# A minibinder on the helical face of a DinB-like protein

The surface covered by the binder was built mainly from helices, with small aliphatic side chains and exposed tryptophans lying among charged residues, many of them arginines. It belonged to a DinB-like domain-containing protein from Chloroflexota, and the starting design was a 91-residue minibinder. All structures and binding effects described here came from computation; none was measured.

Target sequence: MSIRGDQDQPSPEEVERYKRVFQAAWMAFDRAVKAAEGRQLRKGPRGGGRELAGILEHVAGADLSYLSSLGWKVKPSSNVDLPEQFDFIRSEILKGIDAAAGGQLPAVGPKGGKKWPLRFFARYATWHVVDHTWEIEDRIL

Starting binder sequence: MSRRRRRRRYYRELIDQLFDAMERGDTDAMEDIIDKLLDIVNDSEFKEELEELAESDDEDMRKIAKSFLKAIKRGDRSQIVRYFIKLFIFQ

Computed backbone of the complex, before any changes:
Amino acid sequence: MSIRGDQDQPSPEEVERYKRVFQAAWMAFDRAVKAAEGRQLRKGPRGGGRELAGILEHVAGADLSYLSSLGWKVKPSSNVDLPEQFDFIRSEILKGIDAAAGGQLPAVGPKGGKKWPLRFFARYATWHVVDHTWEIEDRIL
Amino acid sequence: MSRRRRRRRYYRELIDQLFDAMERGDTDAMEDIIDKLLDIVNDSEFKEELEELAESDDEDMRKIAKSFLKAIKRGDRSQIVRYFIKLFIFQ
């Protein structure tokens, strides 16, 4: 019964829903970041209170890691500012979704490890953005 | 379609509405949708389904479902919504 994770060929309608959900999460994230600009963030409970820039770097790095796990190869630029980096990563996420839905990605993940199914990638990556969106919103002083 | 599948279709529709409200920054709409999600988690059929998922062979679903049950028991509104989304968004 649990082999449904191995059947990750979403319909075109589901693929479009993945993209709509990502885009909504990105809009909400950007709104939270804008609201936090110039404001202090309350200290986190235990993991240390990442400053806003640290949260942004974490989310960007995580998205790149998730894309790698999906099997979508990305060459990140180290010399662009963070907003430009997010624009690039988000464009690559949309491309990666299409490639995965079209069966165009390698069978194995990085270093021959486990490749993430598209549905798992979409769930994990969108949840991560939403989680940090609400972290920012909750911590604005 | 089974009763459980019809309920999951409703959850998906609510999550879609929540993301639409999030996208436009409509906090009143978000709170209305969140209230509906909170009503769902108080339903005995929902709790029964969640307990079944907490014993699932799918490790990811099992871990999410267990954390969700803990959030419900604590009455942690914000975590309840986050786990509801995490579990049902693409199911």

The binder met the target through its helices 1 and 5. From helix 1, Phe19 and Met22 lay against a nonpolar patch that included the target's Val21, Ala24, Ala28 and Val130. From helix 5, Val81, Arg82 and Ile85 gathered around the target's Trp134. Each step mutated the best design so far, initially the starting design, and was compared with it.

## Helix 5 and the tryptophan face

The first step put phenylalanine in place of Asp60, glutamate in place of Met61 and arginine in place of Ile85. The design came out far behind in the prediction, with no reliable binding pose. The two helix 4 residues had only grazed the target, whereas Ile85 had rested on the target's Trp134. A long, charged side chain may have suited that spot poorly, though the three mutations could not be separated.

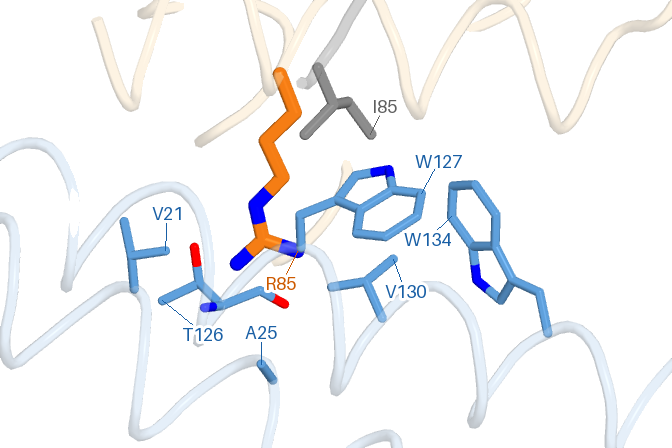
Arginine in place of Ile85, laid onto the earlier pose near Trp127, Val130 and Trp134, with the old side chain gray, the new one orange and target residues blue. In every panel, a dashed line is a polar contact in that particular model; the text counts only contacts that most of the models share.

With valine in place of both Glu23 and Asp60, and glycine in place of Ile85, the modelled interface deteriorated sharply. No pose could be trusted. Glu23 had lain against the target's Ala24 and Met27, and Ile85 against its Trp134. Glycine offers no side chain for packing and tends to destabilize helices, which made it one plausible cause.

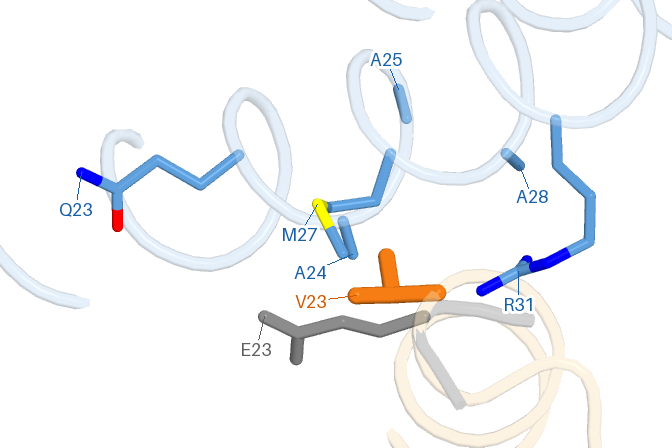
Valine in place of Glu23, laid onto the earlier pose beside the target's Ala24, Met27 and Arg31.

Leucine in place of Val81, together with glutamine in place of Ile89, was predicted to impair binding severely. Val81 had touched the target's Trp134, while Ile89 had packed against its Arg123 and made a backbone hydrogen bond to its Arg17. Without a dependable pose, the effects of added bulk and added polarity could not be told apart.

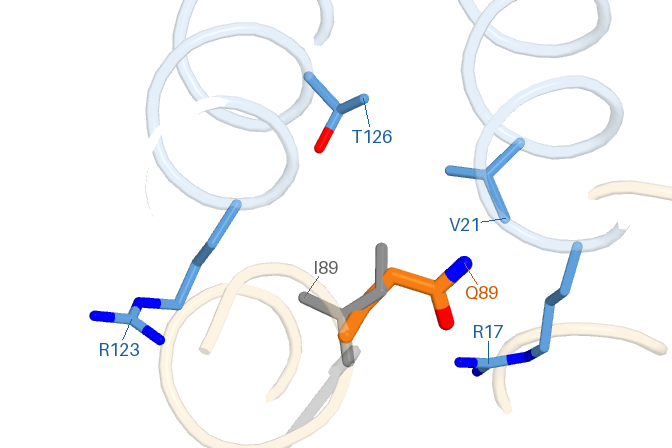
Glutamine in place of Ile89, laid onto the earlier pose near the target's Arg17, Val21 and Arg123.

The next step, glutamine in place of Arg82 and leucine in place of Phe90, also fell far behind in the prediction. The binder adopted a different pose. Arg82's salt bridges to the target's Asp131 and Asp138 and its packing on Trp134 gave way to a hydrogen bond with Asp131. Leu90 lay on the target's Trp116 and Phe120, away from the site Phe90 had filled around Tyr18, Val21 and Arg123. Either loss could have unseated helix 5.

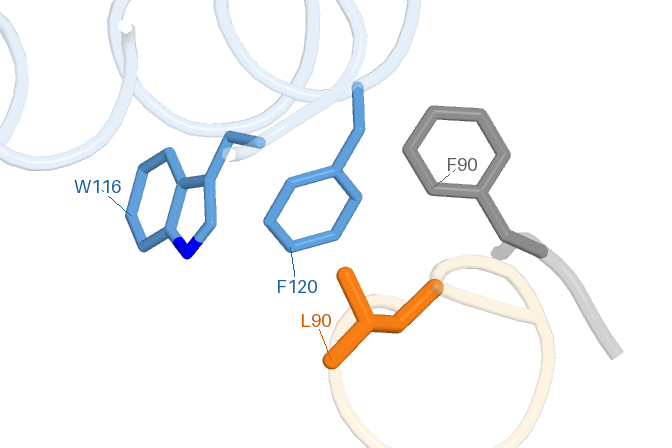
Leucine in place of Phe90 beside the target's Trp116 and Phe120, with the old binder laid onto the new pose.

Serine in place of Asp58 and arginine in place of Phe90 brought another large deterioration in the modelled interface. The binder's placement became uncertain. Asp58, in a loop, had made no lasting contact, so suspicion fell on Arg90, which brought positive charge to a site bordered by the target's Arg119 and Arg123.

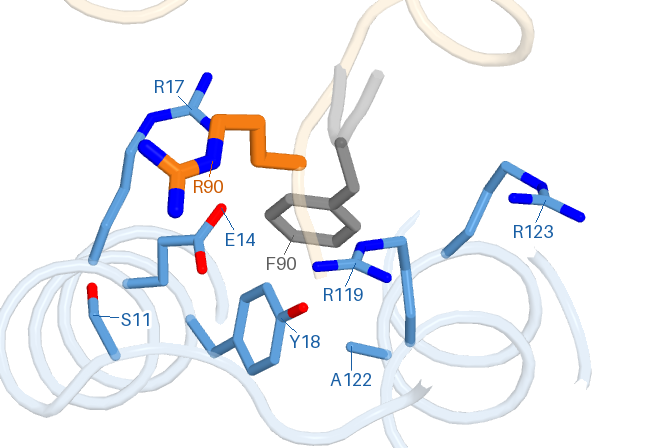
Arginine in place of Phe90, laid onto the earlier pose near the target's Tyr18, Arg119 and Arg123.

## Helix 1 and the aliphatic patch

Alanine in place of the binder's Arg24, on its own, was predicted to impair binding greatly. No convincing pose emerged. Arg24 had merely brushed the target's Arg31, so its contacts did not explain the result.

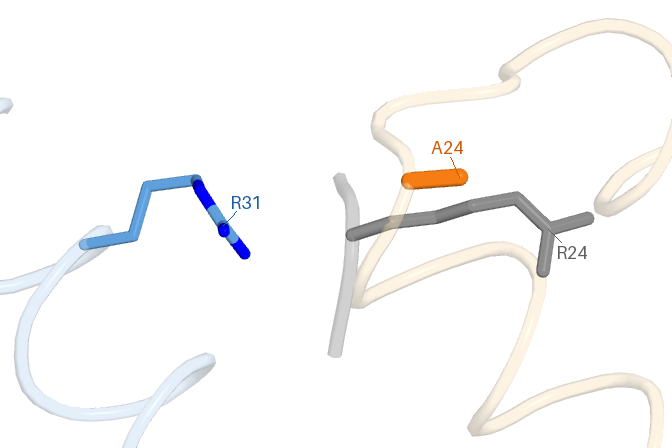
Alanine in place of Arg24, laid onto the earlier pose near the target's Arg31.

With glycine in place of Glu23, the modelled interface improved, and this became the best design so far. Position 23 gave up its packing on the target's Ala24 and Met27 but kept its backbone hydrogen bond to Arg31. The binder's Phe19 gained contact with the target's Ala25, while Met22 lost Val130 and Phe90 lost Arg119. Removing the side chain probably let helix 1 settle more comfortably against the target helix.

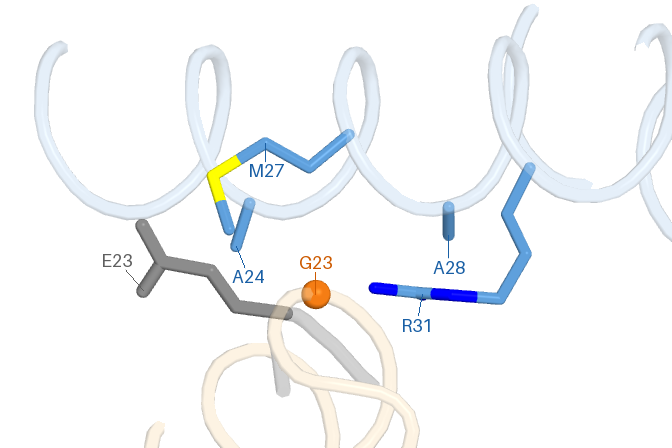
Glycine in place of Glu23, facing the target's Ala24, Met27, Ala28 and Arg31.

Lysine in place of Arg8 and glutamate in place of Asp57 left the prediction essentially unchanged, and neither was kept. Both mutations preserved charge, at positions that had no steady hold on the target before or after.

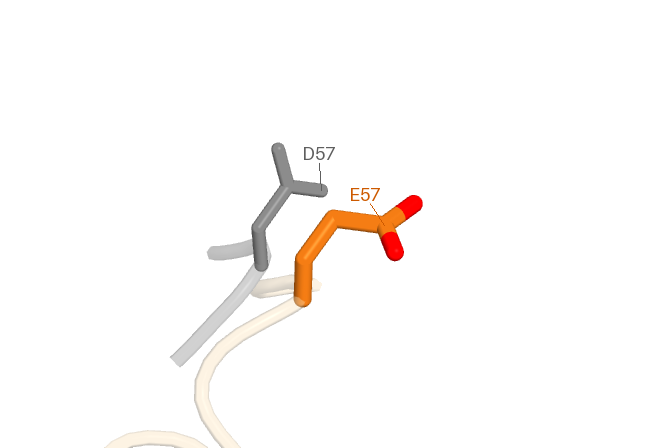
Glutamate in place of Asp57, with no target residue close enough to be drawn.

A design with leucine in place of Phe19 and glutamate in place of Lys86 came out far behind in the prediction. It lacked a credible pose. Phe19 had covered the target's Val21, Ala24, Ala25 and Val130, and Lys86 had lain along its Trp127. The loss of the ring and the reversal of charge were both possible causes.

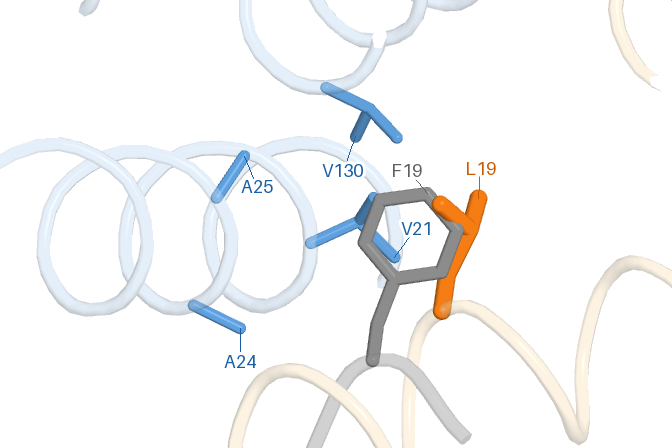
Leucine in place of Phe19, with the target's Val21, Ala24, Ala25 and Val130.

Isoleucine in place of Phe19 alone was predicted to impair binding, though less drastically. Ile19 touched the same target residues as the ring had, and the binder's Asp16 gained contact with the target's Val21. The contacts gave no clear reason for the decline; the branched side chain may have fitted this pose less snugly.

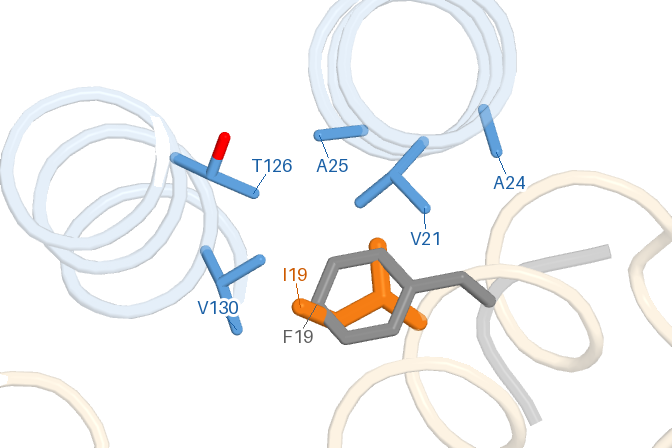
Isoleucine in place of Phe19, among the target's Val21, Ala24, Ala25 and Val130.

## Around the target's Arg123 and Trp127

When arginine was put in place of Asp60 and leucine in place of Ile89, the modelled interface deteriorated badly. Yet Arg60 now packed on the target's Phe120, where Asp60 had only skimmed Met1, and Leu89 added Thr126 to the existing contact with Arg123. The extra contacts did not account for the outcome, although an added positive charge near an arginine-rich surface may have been costly.

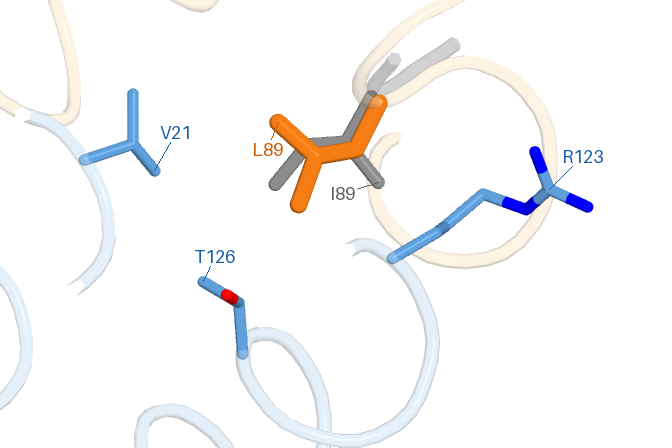
Leucine in place of Ile89, near the target's Val21, Arg123 and Thr126.

Leucine in place of Arg12, alanine in place of Arg24 and tyrosine in place of Ile89 together put the design far behind in the prediction. No pose was well supported. Arg12 had lain against the target's like-charged Arg17, and Ile89 against its Arg123. The alanine was the obvious suspect, having already been damaging alone.

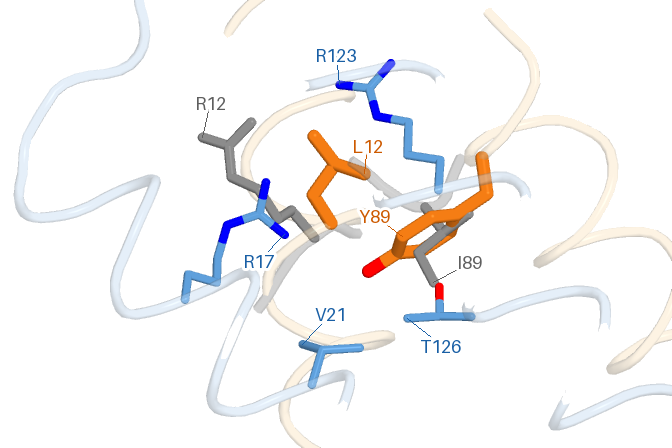
Tyrosine in place of Ile89 and leucine in place of Arg12, with the target's Arg17, Val21, Arg123 and Thr126.

Tryptophan in place of Arg82, with asparagine in place of Lys86, was predicted to impair binding. Trp82 packed on the target's Trp127, but Arg82's salt bridge to Asp138 and its contact with Trp134 were gone. Asn86 left the target's Trp127 and scarcely reached Arg123, while the binder's Ile85 slid from Trp134 to Trp127. The new aromatic contact apparently did not repay these losses.

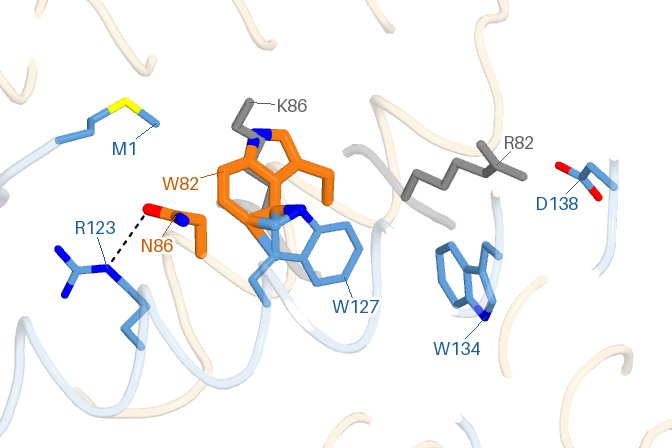
Tryptophan in place of Arg82 and asparagine in place of Lys86, with the target's Arg123, Trp127, Trp134 and Asp138.

Leucine in place of Arg12 and tyrosine in place of Ile89, this time with Arg24 retained, came out ahead in the prediction. Both mutations were carried forward. The pose shifted, and Leu12 and Tyr89 both packed on the target's Arg123. The binder's Ile85 gained contact with Trp127, Met22 regained Val130, and Phe90 left Tyr18. Relief of the repulsion between Arg12 and the target's Arg17 may have helped, as may an aromatic ring beside an arginine. The comparison also tied the three-mutation design's setback to the loss of the binder's Arg24.

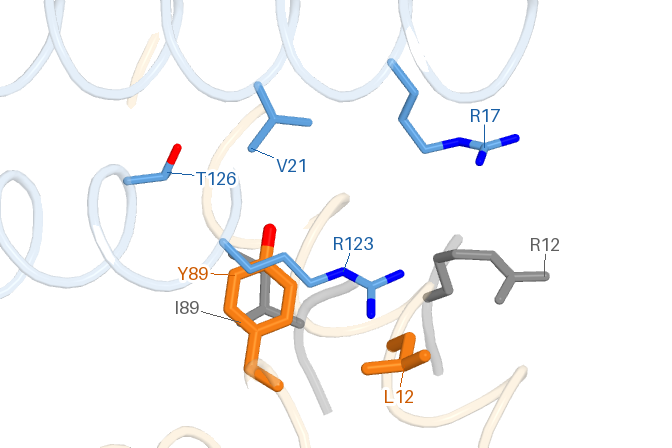
Tyrosine in place of Ile89 and leucine in place of Arg12, shown with the target's Arg17, Val21, Arg123 and Thr126.

The modelled interface improved again with leucine in place of Asp20, valine in place of Ile85 and isoleucine in place of Phe90. All three entered the best design so far. The binder's position 20 traded a salt bridge with the target's Arg20 for packing on that arginine and Val21. Val85 kept the target's Trp127 but released Trp134, and Ile90 kept Tyr124 and Trp127 but released Phe120 and Arg123. Tyr89 gained a backbone hydrogen bond to Arg123, which Leu12 no longer touched. Smaller side chains may have seated helix 5 better, but no mutation could be credited individually.

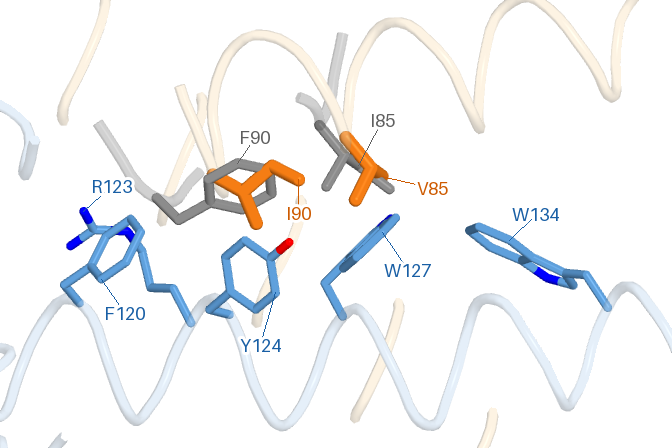
Isoleucine in place of Phe90 and valine in place of Ile85, with the target's Arg123, Tyr124, Trp127 and Trp134.

## Along helix 1, from the rim to the patch

Leucine in place of Arg8 made little difference to predicted binding and was not retained. Arg8 had come to rest on the target's Ile3, close to the like-charged Arg123. Leu8 removed that charge and packed on Ile3 and Arg4, while Phe19 lost contact with the target's Thr126. This rim position seemed tolerant of different chemistry.

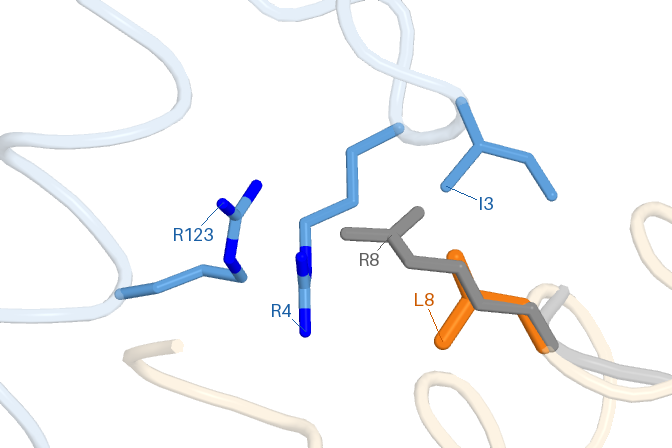
Leucine in place of Arg8, near the target's Ile3, Arg4 and Arg123.

With valine in place of Phe19 and alanine in place of Ile40, the design came out level in the prediction and was set aside. Val19 kept the target's Val21 and Val130 and exchanged Thr126 and Trp127 for Ala24 and Ala25. Position 40, in helix 2, stayed clear of the target. The binder's Lys86 and Tyr89 picked up Trp127 and Thr126 respectively, perhaps compensating for the ring, although Tyr89 lost its hydrogen bond.

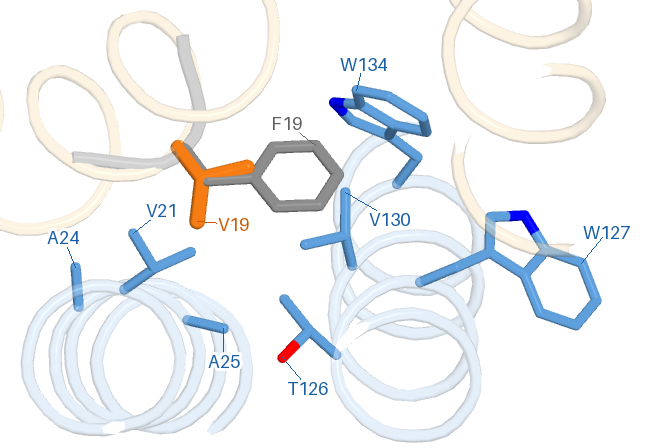
Valine in place of Phe19, among the target's Val21, Ala24, Ala25, Trp127 and Val130.

Valine in place of Phe19, now paired with glutamine in place of Asn42, likewise left the modelled interface about as good as before, and was not adopted. Val19 made the same exchange of contacts, and position 42 had no steady contact in either form. Since isoleucine had fared worse in an earlier design, tolerance at position 19 probably depended on side-chain shape or on the surrounding pose.

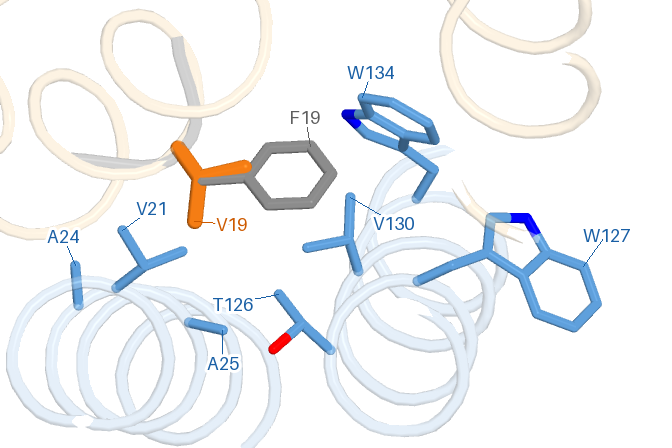
Valine in place of Phe19 in the design carrying Gln42, with the target's Val21, Ala24, Ala25 and Val130.

Tyrosine in place of Gly23 was predicted to impair binding severely. The ring packed on the target's Ala24, Ala25 and Ala28, and the backbone hydrogen bond to Arg31 survived. However, the binder's Met22 lost Ala28, and Phe19 moved from Trp127 to Trp134. Bulk here probably wedged the helices apart, consistent with glycine's advantage over glutamate and the poor showing of the design containing Val23.

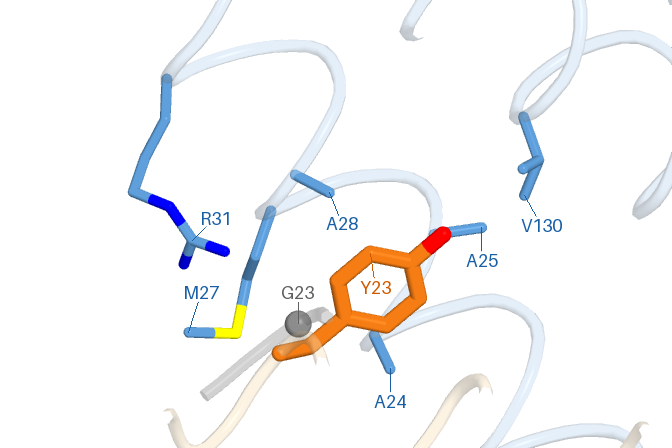
Tyrosine in place of Gly23, against the target's Ala24, Ala25, Ala28 and Arg31.

## The interface as a whole

The best design overall carried Leu12, Leu20, Gly23, Val85, Tyr89 and Ile90. It came out far ahead of the starting design in the prediction, with a confidently modelled interface.

Final binder sequence: MSRRRRRRRYYLELIDQLFLAMGRGDTDAMEDIIDKLLDIVNDSEFKEELEELAESDDEDMRKIAKSFLKAIKRGDRSQIVRYFVKLFYIQ

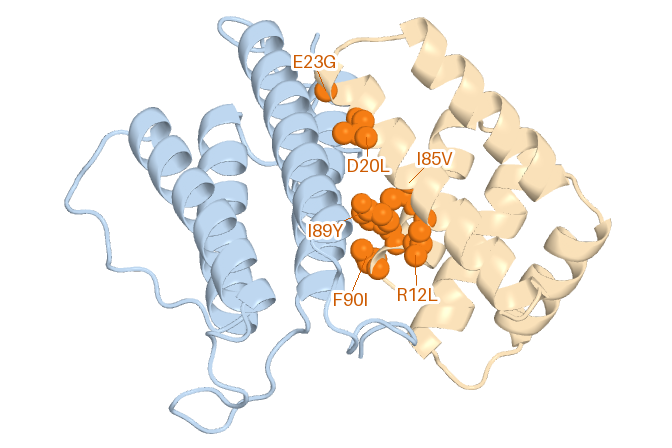
The final complex, with the target pale blue, the binder pale orange and the side chains that differ from the start as orange spheres.

On helix 1, the predictions favored nonpolar side chains at binder positions 19, 20 and 22, covering the target's Val21, Ala28 and Val130. Phenylalanine served at 19, with valine a match for it in the final setting. Glycine was preferred at 23, where its backbone, like that of Met22, hydrogen-bonded to the target's Arg31. Asp16 formed a salt bridge with the target's Arg17, and leucine replaced the like-charged Arg12 that had sat nearby.

On helix 5, they favored valines at 81 and 85 against the target's Trp134 and Trp127, arginine at 82 to pair with Asp138, tyrosine at 89 on Arg123, and isoleucine at 90 against Tyr124 and Trp127. Much of this evidence came from combined mutations, so it supported the set more firmly than any one member.

The predictions argued most clearly against bulk at binder position 23 and against trimming the binder's Arg24 to alanine. Designs that replaced Arg82, or put charged or strongly polar side chains at 85, 89 or 90, also fell behind, although each carried other mutations too. Additional contacts were no guarantee of better predicted binding.